# Editing a minibinder against a Sutterella HD domain-containing protein

We start with a helical, 72-residue minibinder set against an HD domain-containing protein from Sutterella. Every structure and binding effect here is computed, not measured in a laboratory.

Target: MLNTSRIAAAFALAAKVHESQKRKGTSIPYISHPMAVASQVLVWGGTEDQFIAALLHDVLEDGGVEYAESIEADFGPNVLRIVKALSDALPKAGEKKKPWVERKTEYLAHLAQADDEVLLVSAADKWHNLTSIRDDQRKVGDEVFRRFVGSTPVMEEKKRLTLWYYREVVRIYLERGVAGADALERLLREVEDDAAPELRA

Starting binder: GEEEERKRKLKRLKKLIKKMLKEGEVSPQDAAEAFQLLIQLMSPEDAPQMIKQFLAVLQGKGDPDEFFKLLQ

In silico complex, binder last:
Amino acid sequence: MLNTSRIAAAFALAAKVHESQKRKGTSIPYISHPMAVASQVLVWGGTEDQFIAALLHDVLEDGGVEYAESIEADFGPNVLRIVKALSDALPKAGEKKKPWVERKTEYLAHLAQADDEVLLVSAADKWHNLTSIRDDQRKVGDEVFRRFVGSTPVMEEKKRLTLWYYREVVRIYLERGVAGADALERLLREVEDDAAPELRA
Amino acid sequence: GEEEERKRKLKRLKKLIKKMLKEGEVSPQDAAEAFQLLIQLMSPEDAPQMIKQFLAVLQGKGDPDEFFKLLQ
């Protein structure tokens, strides 16, 4: 059983941080993403801490590292630990963000060493993102990939790197036996099959 | 069709929220369903106001029936 007051407090924080934010390339309020991730965590058998961490998983990245103290104070060190593990390496104040491939390579290395508690939340995040890609791909084809990998202007590279990243996370989830790994693999195959081929090599 | 399905989702969400408020806790299955229904029922334009009202209801500060009118 989940504590209604505690999960409401977590939702309130996420809603505040993401209040004016939209999903990339859309008018969809960003808060719908952590809500969907948190829901999927529970579908796959997650705990209250994992549900709360899913709600808050972009708060440090999008709201700033100063939220770490309030997350720990209000939800405990385990929730903060999971949220930190799901965050890309954040630049210090005044520093530039690392290139996309470097950030994702570092994230993949940390994810490979993460415990099962972190991995379930990570998988739910990737499930929602990949579901969104598939749904948009059905409407606009390969144009869906244009909004990713901002460090390269080349569409085919955006597509290749996006698919590389999802292959790598799915490989980790399958090796670790994460709940939902098989569903993610099937979803990734659908996205790969519907992508325009550059398969003649 | 779509309007009838929306009414069924709203009725189900209302039932789930009333149960959550009565008990002060919620099963994982009910929480997951409630969040999915809320996402499906919210319009992008009204989401900030609906989320604020939903939170007020969960925190014991709002009227559930007023929240459901916003979803109509």
């Amino acid at each position: 059983m989940l504590n209604t007051s505690r999960i409401a407090a977590a939702f309130a924080l996420a809603a505040k941080v993401h209040e004016s934010q939209k999903r990339k390339g859309t008018s969809i309020p960003y808060i719908s993403h952590p809500m969907a991730v948190a829901s999927q965590v529970l579908v796959w058998g997650g705990t209250e801490d994992q549900f709360i961490a899913a709600l808050l998983h972009d708060v440090l990245e999008d709201g700033g590292v100063e939220y770490a103290e309030s997350i720990e104070a209000d939800f405990g060190p385990n929730v903060l630990r999971i949220v930190k593990a799901l965050s890309d390496a954040l630049p210090k104040a005044g520093e530039k963000k690392k290139p996309w491939v470097e950030r994702k390579t570092e994230y993949l290395a940390h994810l490979a060493q993460a415990d099962d508690e972190v991995l379930l939340v990570s998988a739910a995040d990737k499930w929602h993102n990949l579901t969104s890609i598939r749904d948009d791909q059905r409407k606009v084809g390969d144009e869906v990939f244009r909004r990713f990998v901002g460090s390269t202007p080349v569409m085919e590279e955006k597509k290749r790197l996006t698919l590389w990243y999802y292959r790598e996370v799915v490989r980790i989830y399958l090796e670790r036996g994460v709940a939902g790994a098989d569903a993610l693999e099937r979803l990734l195959r659908e996205v790969e099959d519907d992508a325009a081929p550059e398969l003649r090599a | 069709g779509e309007e009838e399905e929306r009414k069924r989702k709203l009725k189900r969400l209302k039932k789930l929220i009333k149960k959550m408020l009565k008990e002060g806790e919620v099963s994982p299955q009910d929480a997951a369903e409630a969040f999915q229904l809320l996402i499906q029922l919210m319009s992008p334009e009204d989401a900030p106001q609906m989320i604020k009202q939903f939170l007020a209801v969960l925190q014991g500060k709002g009227d559930p029936d007023e929240f459901f009118k916003l979803l109509q």

The binder's loop at positions 24 to 27 follows the target's N-terminus, held by backbone hydrogen bonds. Binder helix 2 lies across target Met35, Ser39 and Leu42, while helix 3 covers target Ala8, Phe11 and Ala12. Each round edits the best design so far, which we call the parent sequence.

## Round 1

Q: Binder Val26 forms a backbone-to-backbone hydrogen bond with target Leu2. Is Val26Ala likely to make the binder stickier?

A: No, likely less sticky, so valine stays. No reliable bound arrangement emerges. Alanine has the same backbone atoms, but branched valine may better favor the extended shape that positions them.

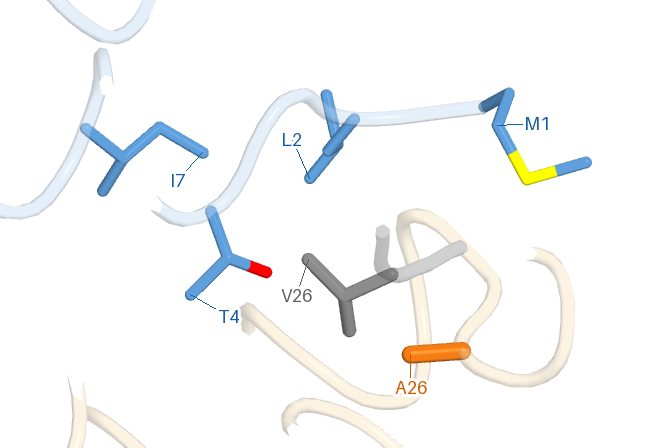
Val26Ala near target Met1, Leu2, Thr4 and Ile7, with the old side chain gray, the new one orange and target residues blue. Here and below, any dashes link polar atoms that lie close in one sampled model; the text follows the consensus of the predictions, so the two can differ.

## Round 2

Q: The backbone of binder Gly24 hydrogen-bonds to target Thr4. Should Gly24Ser bind worse than the parent sequence?

A: No, it is predicted to bind about the same, and is not adopted. Serine preserves these bonds, although neighboring Glu25 loses its own to target Thr4. The loop apparently has room for a small side chain.

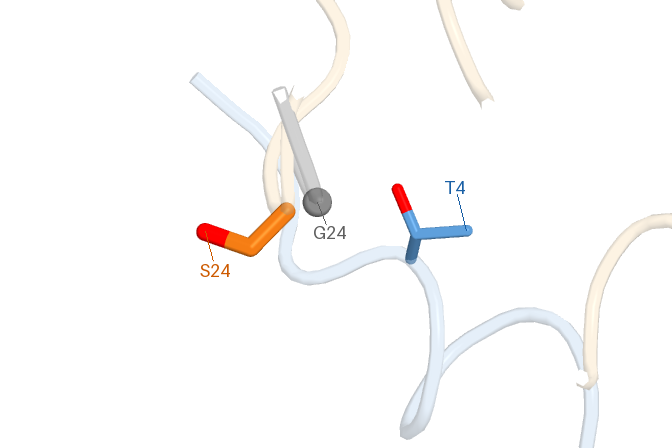
Gly24Ser beside target Thr4.

## Round 3

Q: Binder Glu25 and Ser27 touch target Met1. In helix 2, Ala32 meets target Ser39 and Leu42, and Ile39 meets target Met35 and Ala36. Would we regret ordering Glu25Tyr + Ser27Ile + Ala32Gln + Ile39Met?

A: Probably; predicted binding gets far worse. The binder cannot be placed with confidence. Glutamine may crowd alanine's small space, but we cannot separate the four effects.

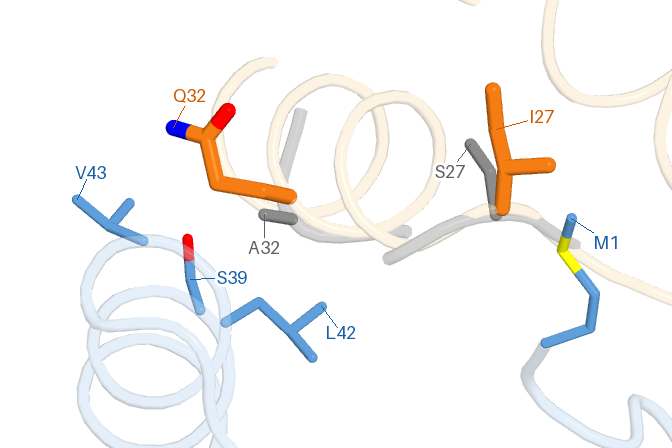
Ala32Gln and Ser27Ile with target Met1, Ser39, Leu42 and Val43.

## Round 4

Q: Binder Glu25 and Ser27 rest on target Met1, binder Gln36 hydrogen-bonds to target Ser39, and binder Leu58 touches target Ala8. Does Glu25Tyr + Ser27Val + Gln36Met + Leu58Tyr leave affinity intact?

A: No, predicted affinity drops sharply, leaving no convincing complex. Methionine cannot replace glutamine's hydrogen bond, though any of these edits could contribute.

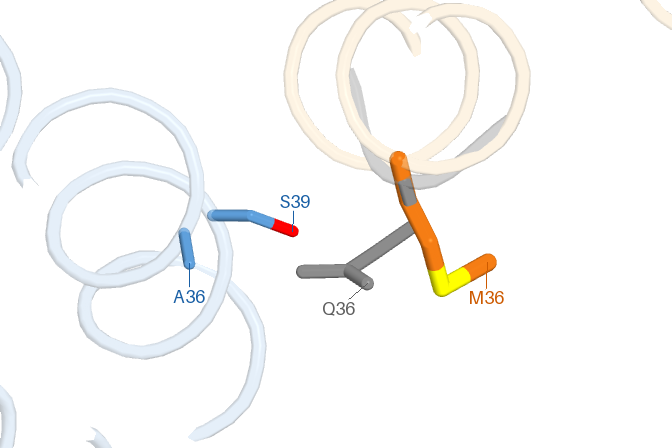
Gln36Met, overlaid on the parent's pose, near target Ala36 and Ser39.

## Round 5

Q: Met20, in binder helix 1, only grazes target Thr4. Does Met20His weaken or strengthen the association?

A: It is predicted to do neither, and methionine stays. Histidine settles against target Thr4, but binder Gly24 and Glu25 each lose a hydrogen bond to that residue, and binder Met42 leaves target Met35. Gains and losses may cancel.

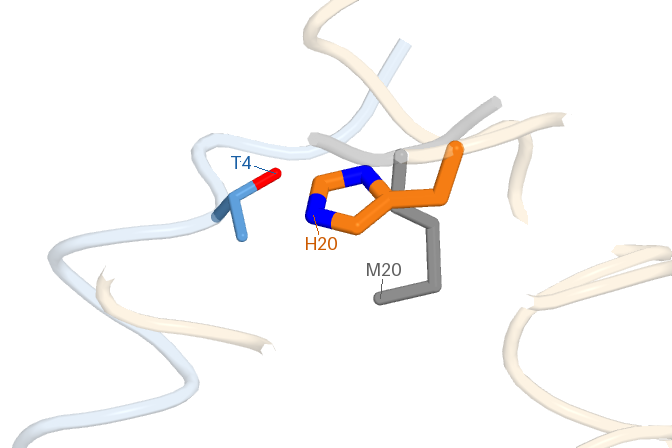
Met20His beside target Thr4.

## Round 6

Q: Binder Gly24 bonds to target Thr4, while Ala47, Phe54 and Leu58 of helix 3 touch target Pro29, Phe11 and Ala8, respectively. What's Gly24Pro + Ala47Met + Phe54Tyr + Leu58Arg likely to do to binding?

A: Likely diminish it greatly. The binder's placement becomes uncertain. Proline removes a backbone hydrogen-bond donor and arginine brings charge to a nonpolar contact; either could hurt, but neither is tested alone.

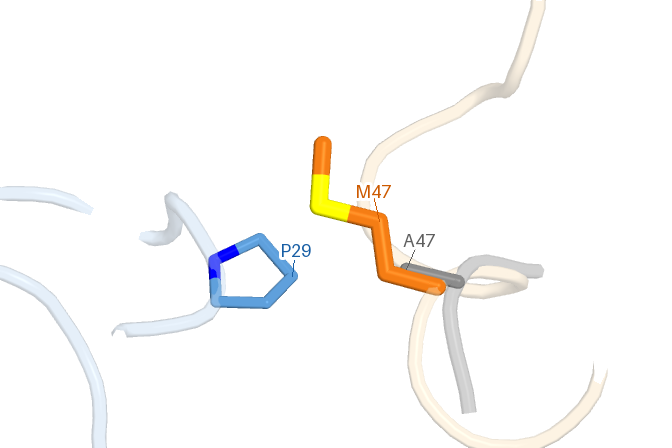
Ala47Met, overlaid on the parent's pose, beside target Pro29.

## Round 7

Q: Phe35, in binder helix 2, nestles among target Phe11, Met35 and Phe51. Is Phe35Arg likely to make the binder stickier?

A: No, likely far less sticky, with no dependable bound structure. This greasy pocket probably suits an aromatic ring and offers little compensation for burying a charge.

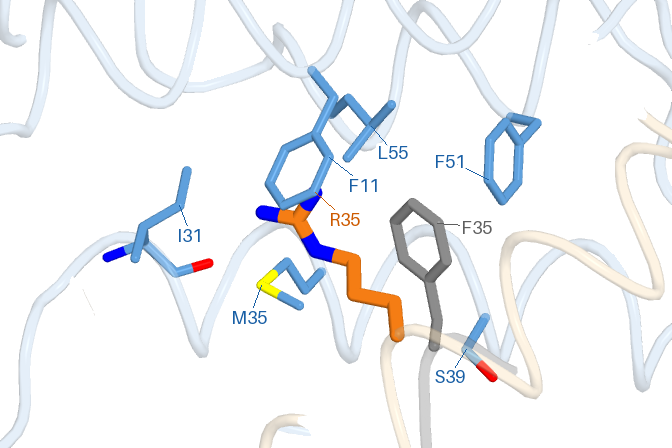
Phe35Arg, overlaid on the parent's pose, among target Phe11, Met35, Phe51 and Leu55.

## Round 8

Q: Binder Ile39 lies against target Met35 and Ala36. As we choose what to keep, should we expect Ile39Phe to bind worse than the parent sequence?

A: Yes, it is predicted to bind worse, and its contacts cannot be trusted. Both side chains are hydrophobic, so the ring's size or shape is the likelier problem.

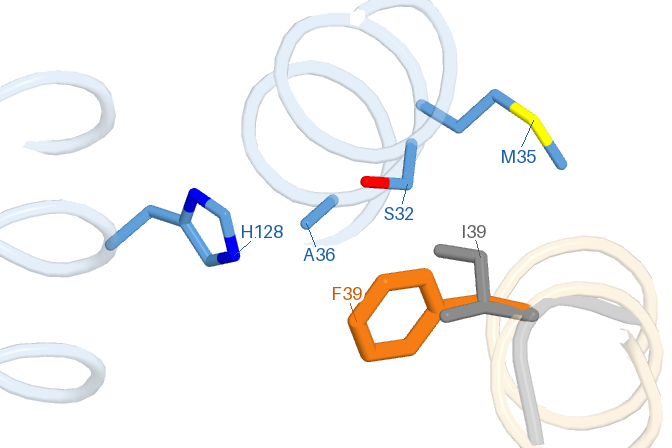
Ile39Phe near target Ser32, Met35, Ala36 and His128.

## Round 9

Q: Leu55, in binder helix 3, covers target Ala8, Phe11 and Ala12. Is Leu55Val something we'd regret ordering?

A: No, it improves predicted binding and enters the parent sequence. Valine still meets target Phe11 and Ala12, though here it loses Ala8. A shorter side chain may let the helices sit together more comfortably, but the contacts alone do not explain the gain.

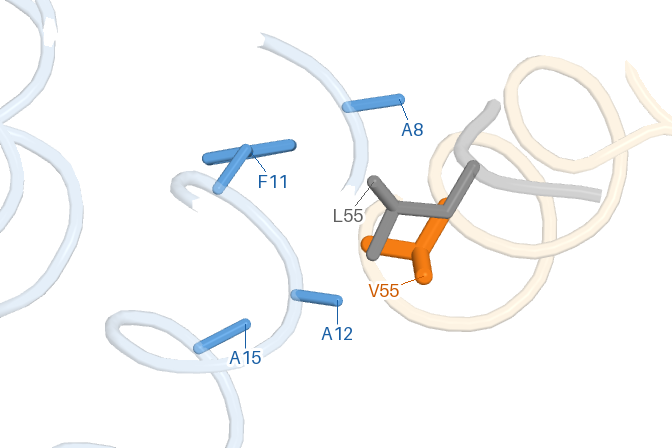
Leu55Val facing target Ala8, Phe11, Ala12 and Ala15.

## Round 10

Q: One turn along, binder Gln59 brushes target Ala8, Ala9 and Ala12. Does Gln59Ser leave affinity intact?

A: No, computed affinity drops. Serine skims only target Ala8, and binder Met42 loses contact with target Met35. Serine's shorter reach or weaker preference for helices may be responsible.

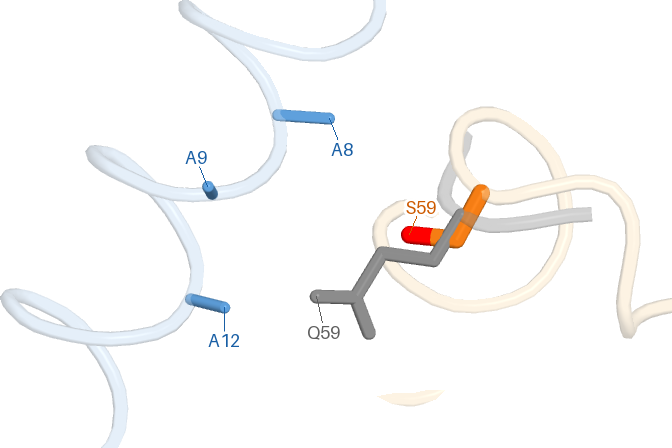
Gln59Ser near target Ala8, Ala9 and Ala12.

## Round 11

Q: Pro28 begins binder helix 2 and touches target Leu2 and Leu42. Does Pro28Met weaken or strengthen the association?

A: It weakens the modelled association greatly. Methionine reaches the same partners, so lost contacts are no explanation. Perhaps proline's rigidity sets the junction between loop and helix.

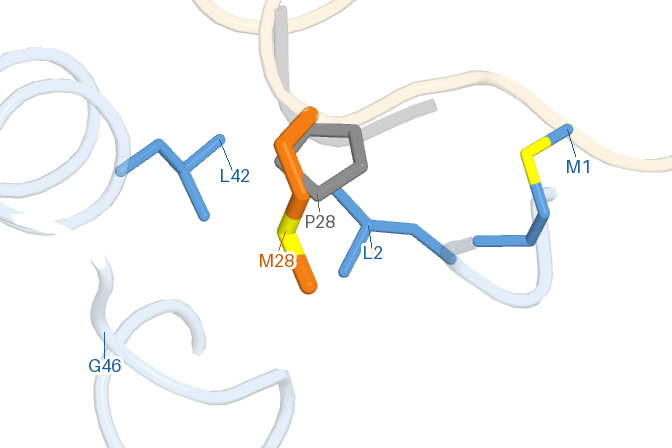
Pro28Met with target Met1, Leu2, Leu42 and Gly46.

## Round 12

Q: Binder Ala31 grazes target Leu2 and Leu42, and binder Ala32 sits against target Ser39 and Leu42. Binder Phe54 and Leu58 meet target Phe11 and Ala8, respectively. What's Ala31Leu + Ala32Met + Phe54Met + Leu58Arg likely to do to binding?

A: Likely diminish it severely. New contacts do appear, including binder Leu31 with target Ile7 and Phe51, and binder Met32 with target Val43. However, position 32 loses its backbone bond to target Ser39, binder Phe35 parts from target Phe11, and Arg58 hardly reaches the target. Added bulk may shift the binder away from better contacts, though no single edit can be blamed.

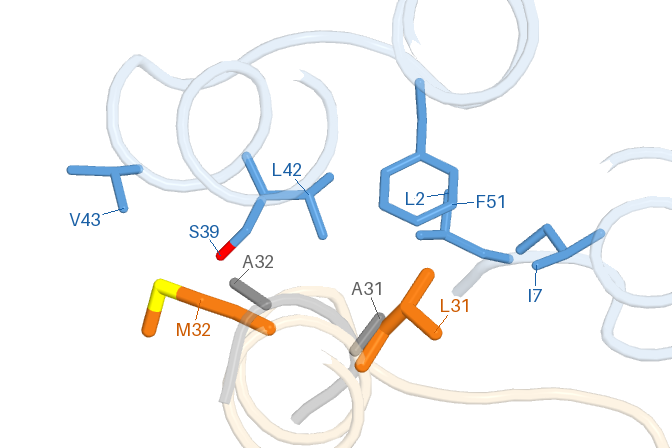
Ala32Met and Ala31Leu among target Ile7, Ser39, Leu42, Val43 and Phe51.

## Round 13

Q: Binder Ala32 touches target Leu42 and hydrogen-bonds through its backbone to target Ser39. Is Ala32Leu alone likely to make the binder stickier?

A: No, likely much less sticky, and no credible docking results. This close approach seems to need a small residue, which also fits the combinations that put glutamine or methionine here.

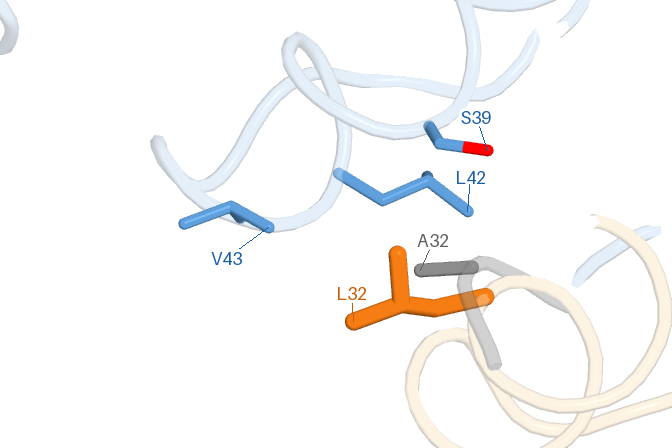
Ala32Leu facing target Ser39, Leu42 and Val43.

## Round 14

Q: Ile51, in binder helix 3, contacts target Phe11 and Ile31. Should Ile51Pro bind worse than the parent sequence?

A: No, it is predicted to bind far better, and we carry it forward. Proline touches target Phe11 and Ala15. Binder Lys52 gains a salt bridge to target Glu19, binder Met50 reaches target Met35, and binder Met42 moves from target Met35 to Ser32. Proline often disrupts helices, but this early in one it may reshape the first turn and seat its neighbors better.

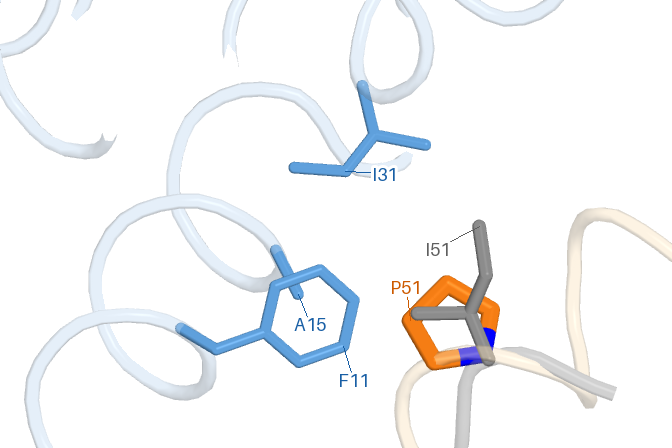
Ile51Pro near target Phe11, Ala15 and Ile31.

## Round 15

Q: Binder Met20 now rests against target Thr4. Would we regret ordering Met20Arg?

A: Probably; predicted binding gets much worse. Arginine still touches target Thr4, but binder Gly24 and Glu25 each lose a hydrogen bond to it. The losses include the backbone-to-backbone bond from Gly24, which survives with histidine at position 20; that difference may explain why histidine is tolerated.

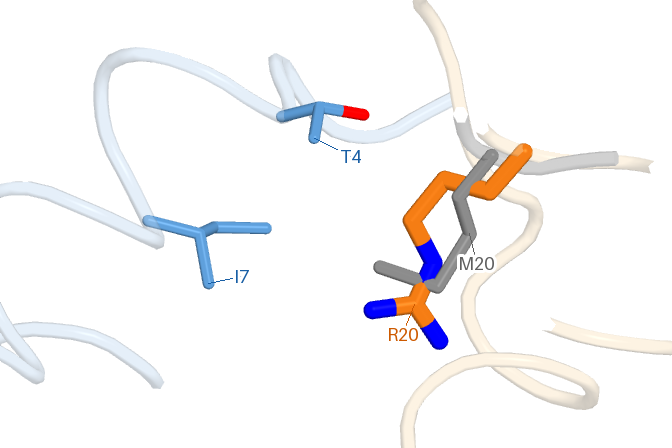
Met20Arg beside target Thr4 and Ile7.

## Round 16

Q: Pro64, in binder helix 4, makes no lasting contact with the target. Does Pro64Val leave affinity intact?

A: No, predicted affinity falls steeply. Valine makes no lasting contact either, yet binder Met50 loses target Met35. The effect is presumably indirect, perhaps through the binder's own fold.

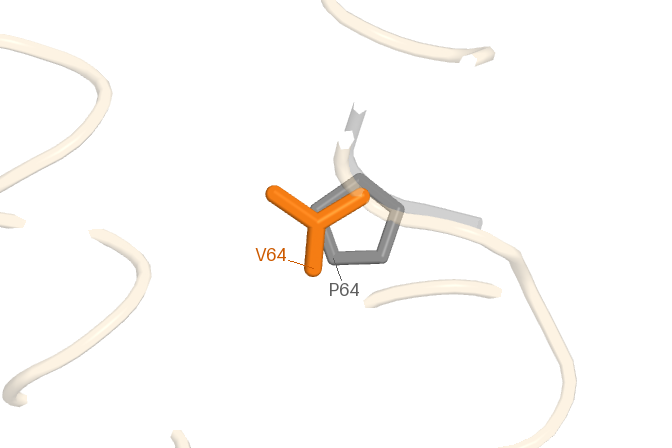
Pro64Val, with no target residue close enough to draw.

## Round 17

Q: Binder Ser27 touches target Met1, while binder Lys22, Ser43 and Pro48 have no consistent target partners. Does Lys22Arg + Ser27Glu + Ser43Leu + Pro48Asn weaken or strengthen the association?

A: It strengthens the predicted association, and all four edits are kept. Asn48, in binder helix 3, leans on target Glu19 and hydrogen-bonds to both the backbone and side chain of target Ser20. Binder Glu27 retains target Met1, binder Arg22 and Leu43 find no steady partner, and binder Met42 loses target Ser32. Asparagine's amide suits this polar loop and plausibly helps, but its contribution is not isolated.

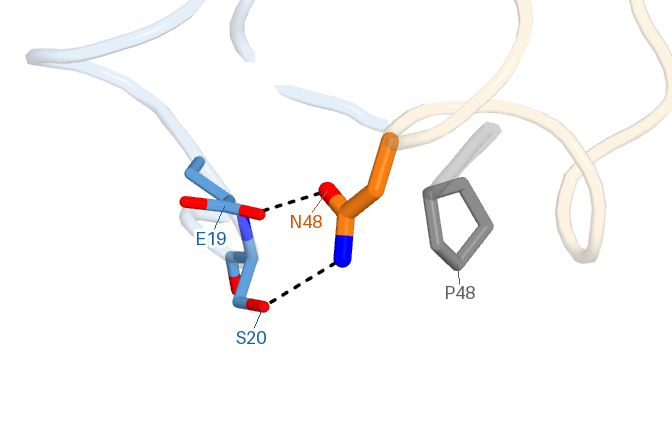
Pro48Asn beside target Glu19 and Ser20.

## What this target wants from a binder

The best design carries Lys22Arg + Ser27Glu + Ser43Leu + Pro48Asn + Ile51Pro + Leu55Val. It is predicted to bind far better than the starting design, with a confidently modelled interface.

Final binder: GEEEERKRKLKRLKKLIKKMLREGEVEPQDAAEAFQLLIQLMLPEDANQMPKQFVAVLQGKGDPDEFFKLLQ

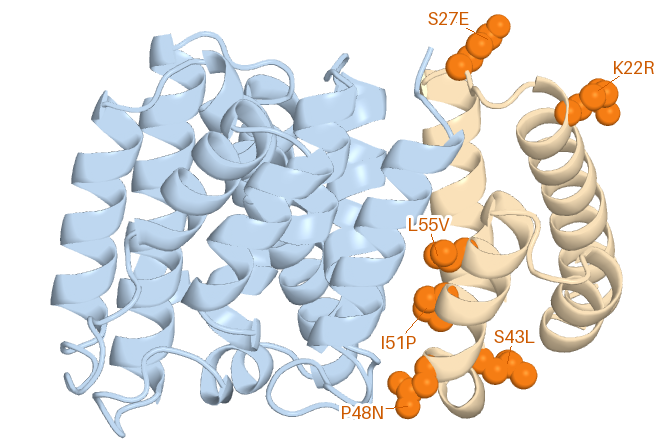
The final complex, with the target pale blue, the binder pale orange and side chains that differ from the start as orange spheres.

The predictions favor a binder loop that pairs its backbone with target Leu2 and Thr4, using glycine or serine at 24 and valine at 26, followed by Pro28. In helix 2 they favor tiny Ala32 against target Ser39, aromatic Phe35 in the hydrophobic pocket, and isoleucine over phenylalanine at 39. Binder Gln36 supplies a hydrogen bond, though it is never changed alone.

In helix 3, they favor compact Pro51 and Val55, which join Phe54 around target Phe11. At the edge, polar binder residues Asn48 and Lys52 engage the target's Glu19–Ser20 loop.

The predictions argue against bulk at binder position 32, arginine at 20 or 35, trimming Val26 to alanine or Gln59 to serine, and replacing Pro28 or Pro64, even though the latter lies away from the interface.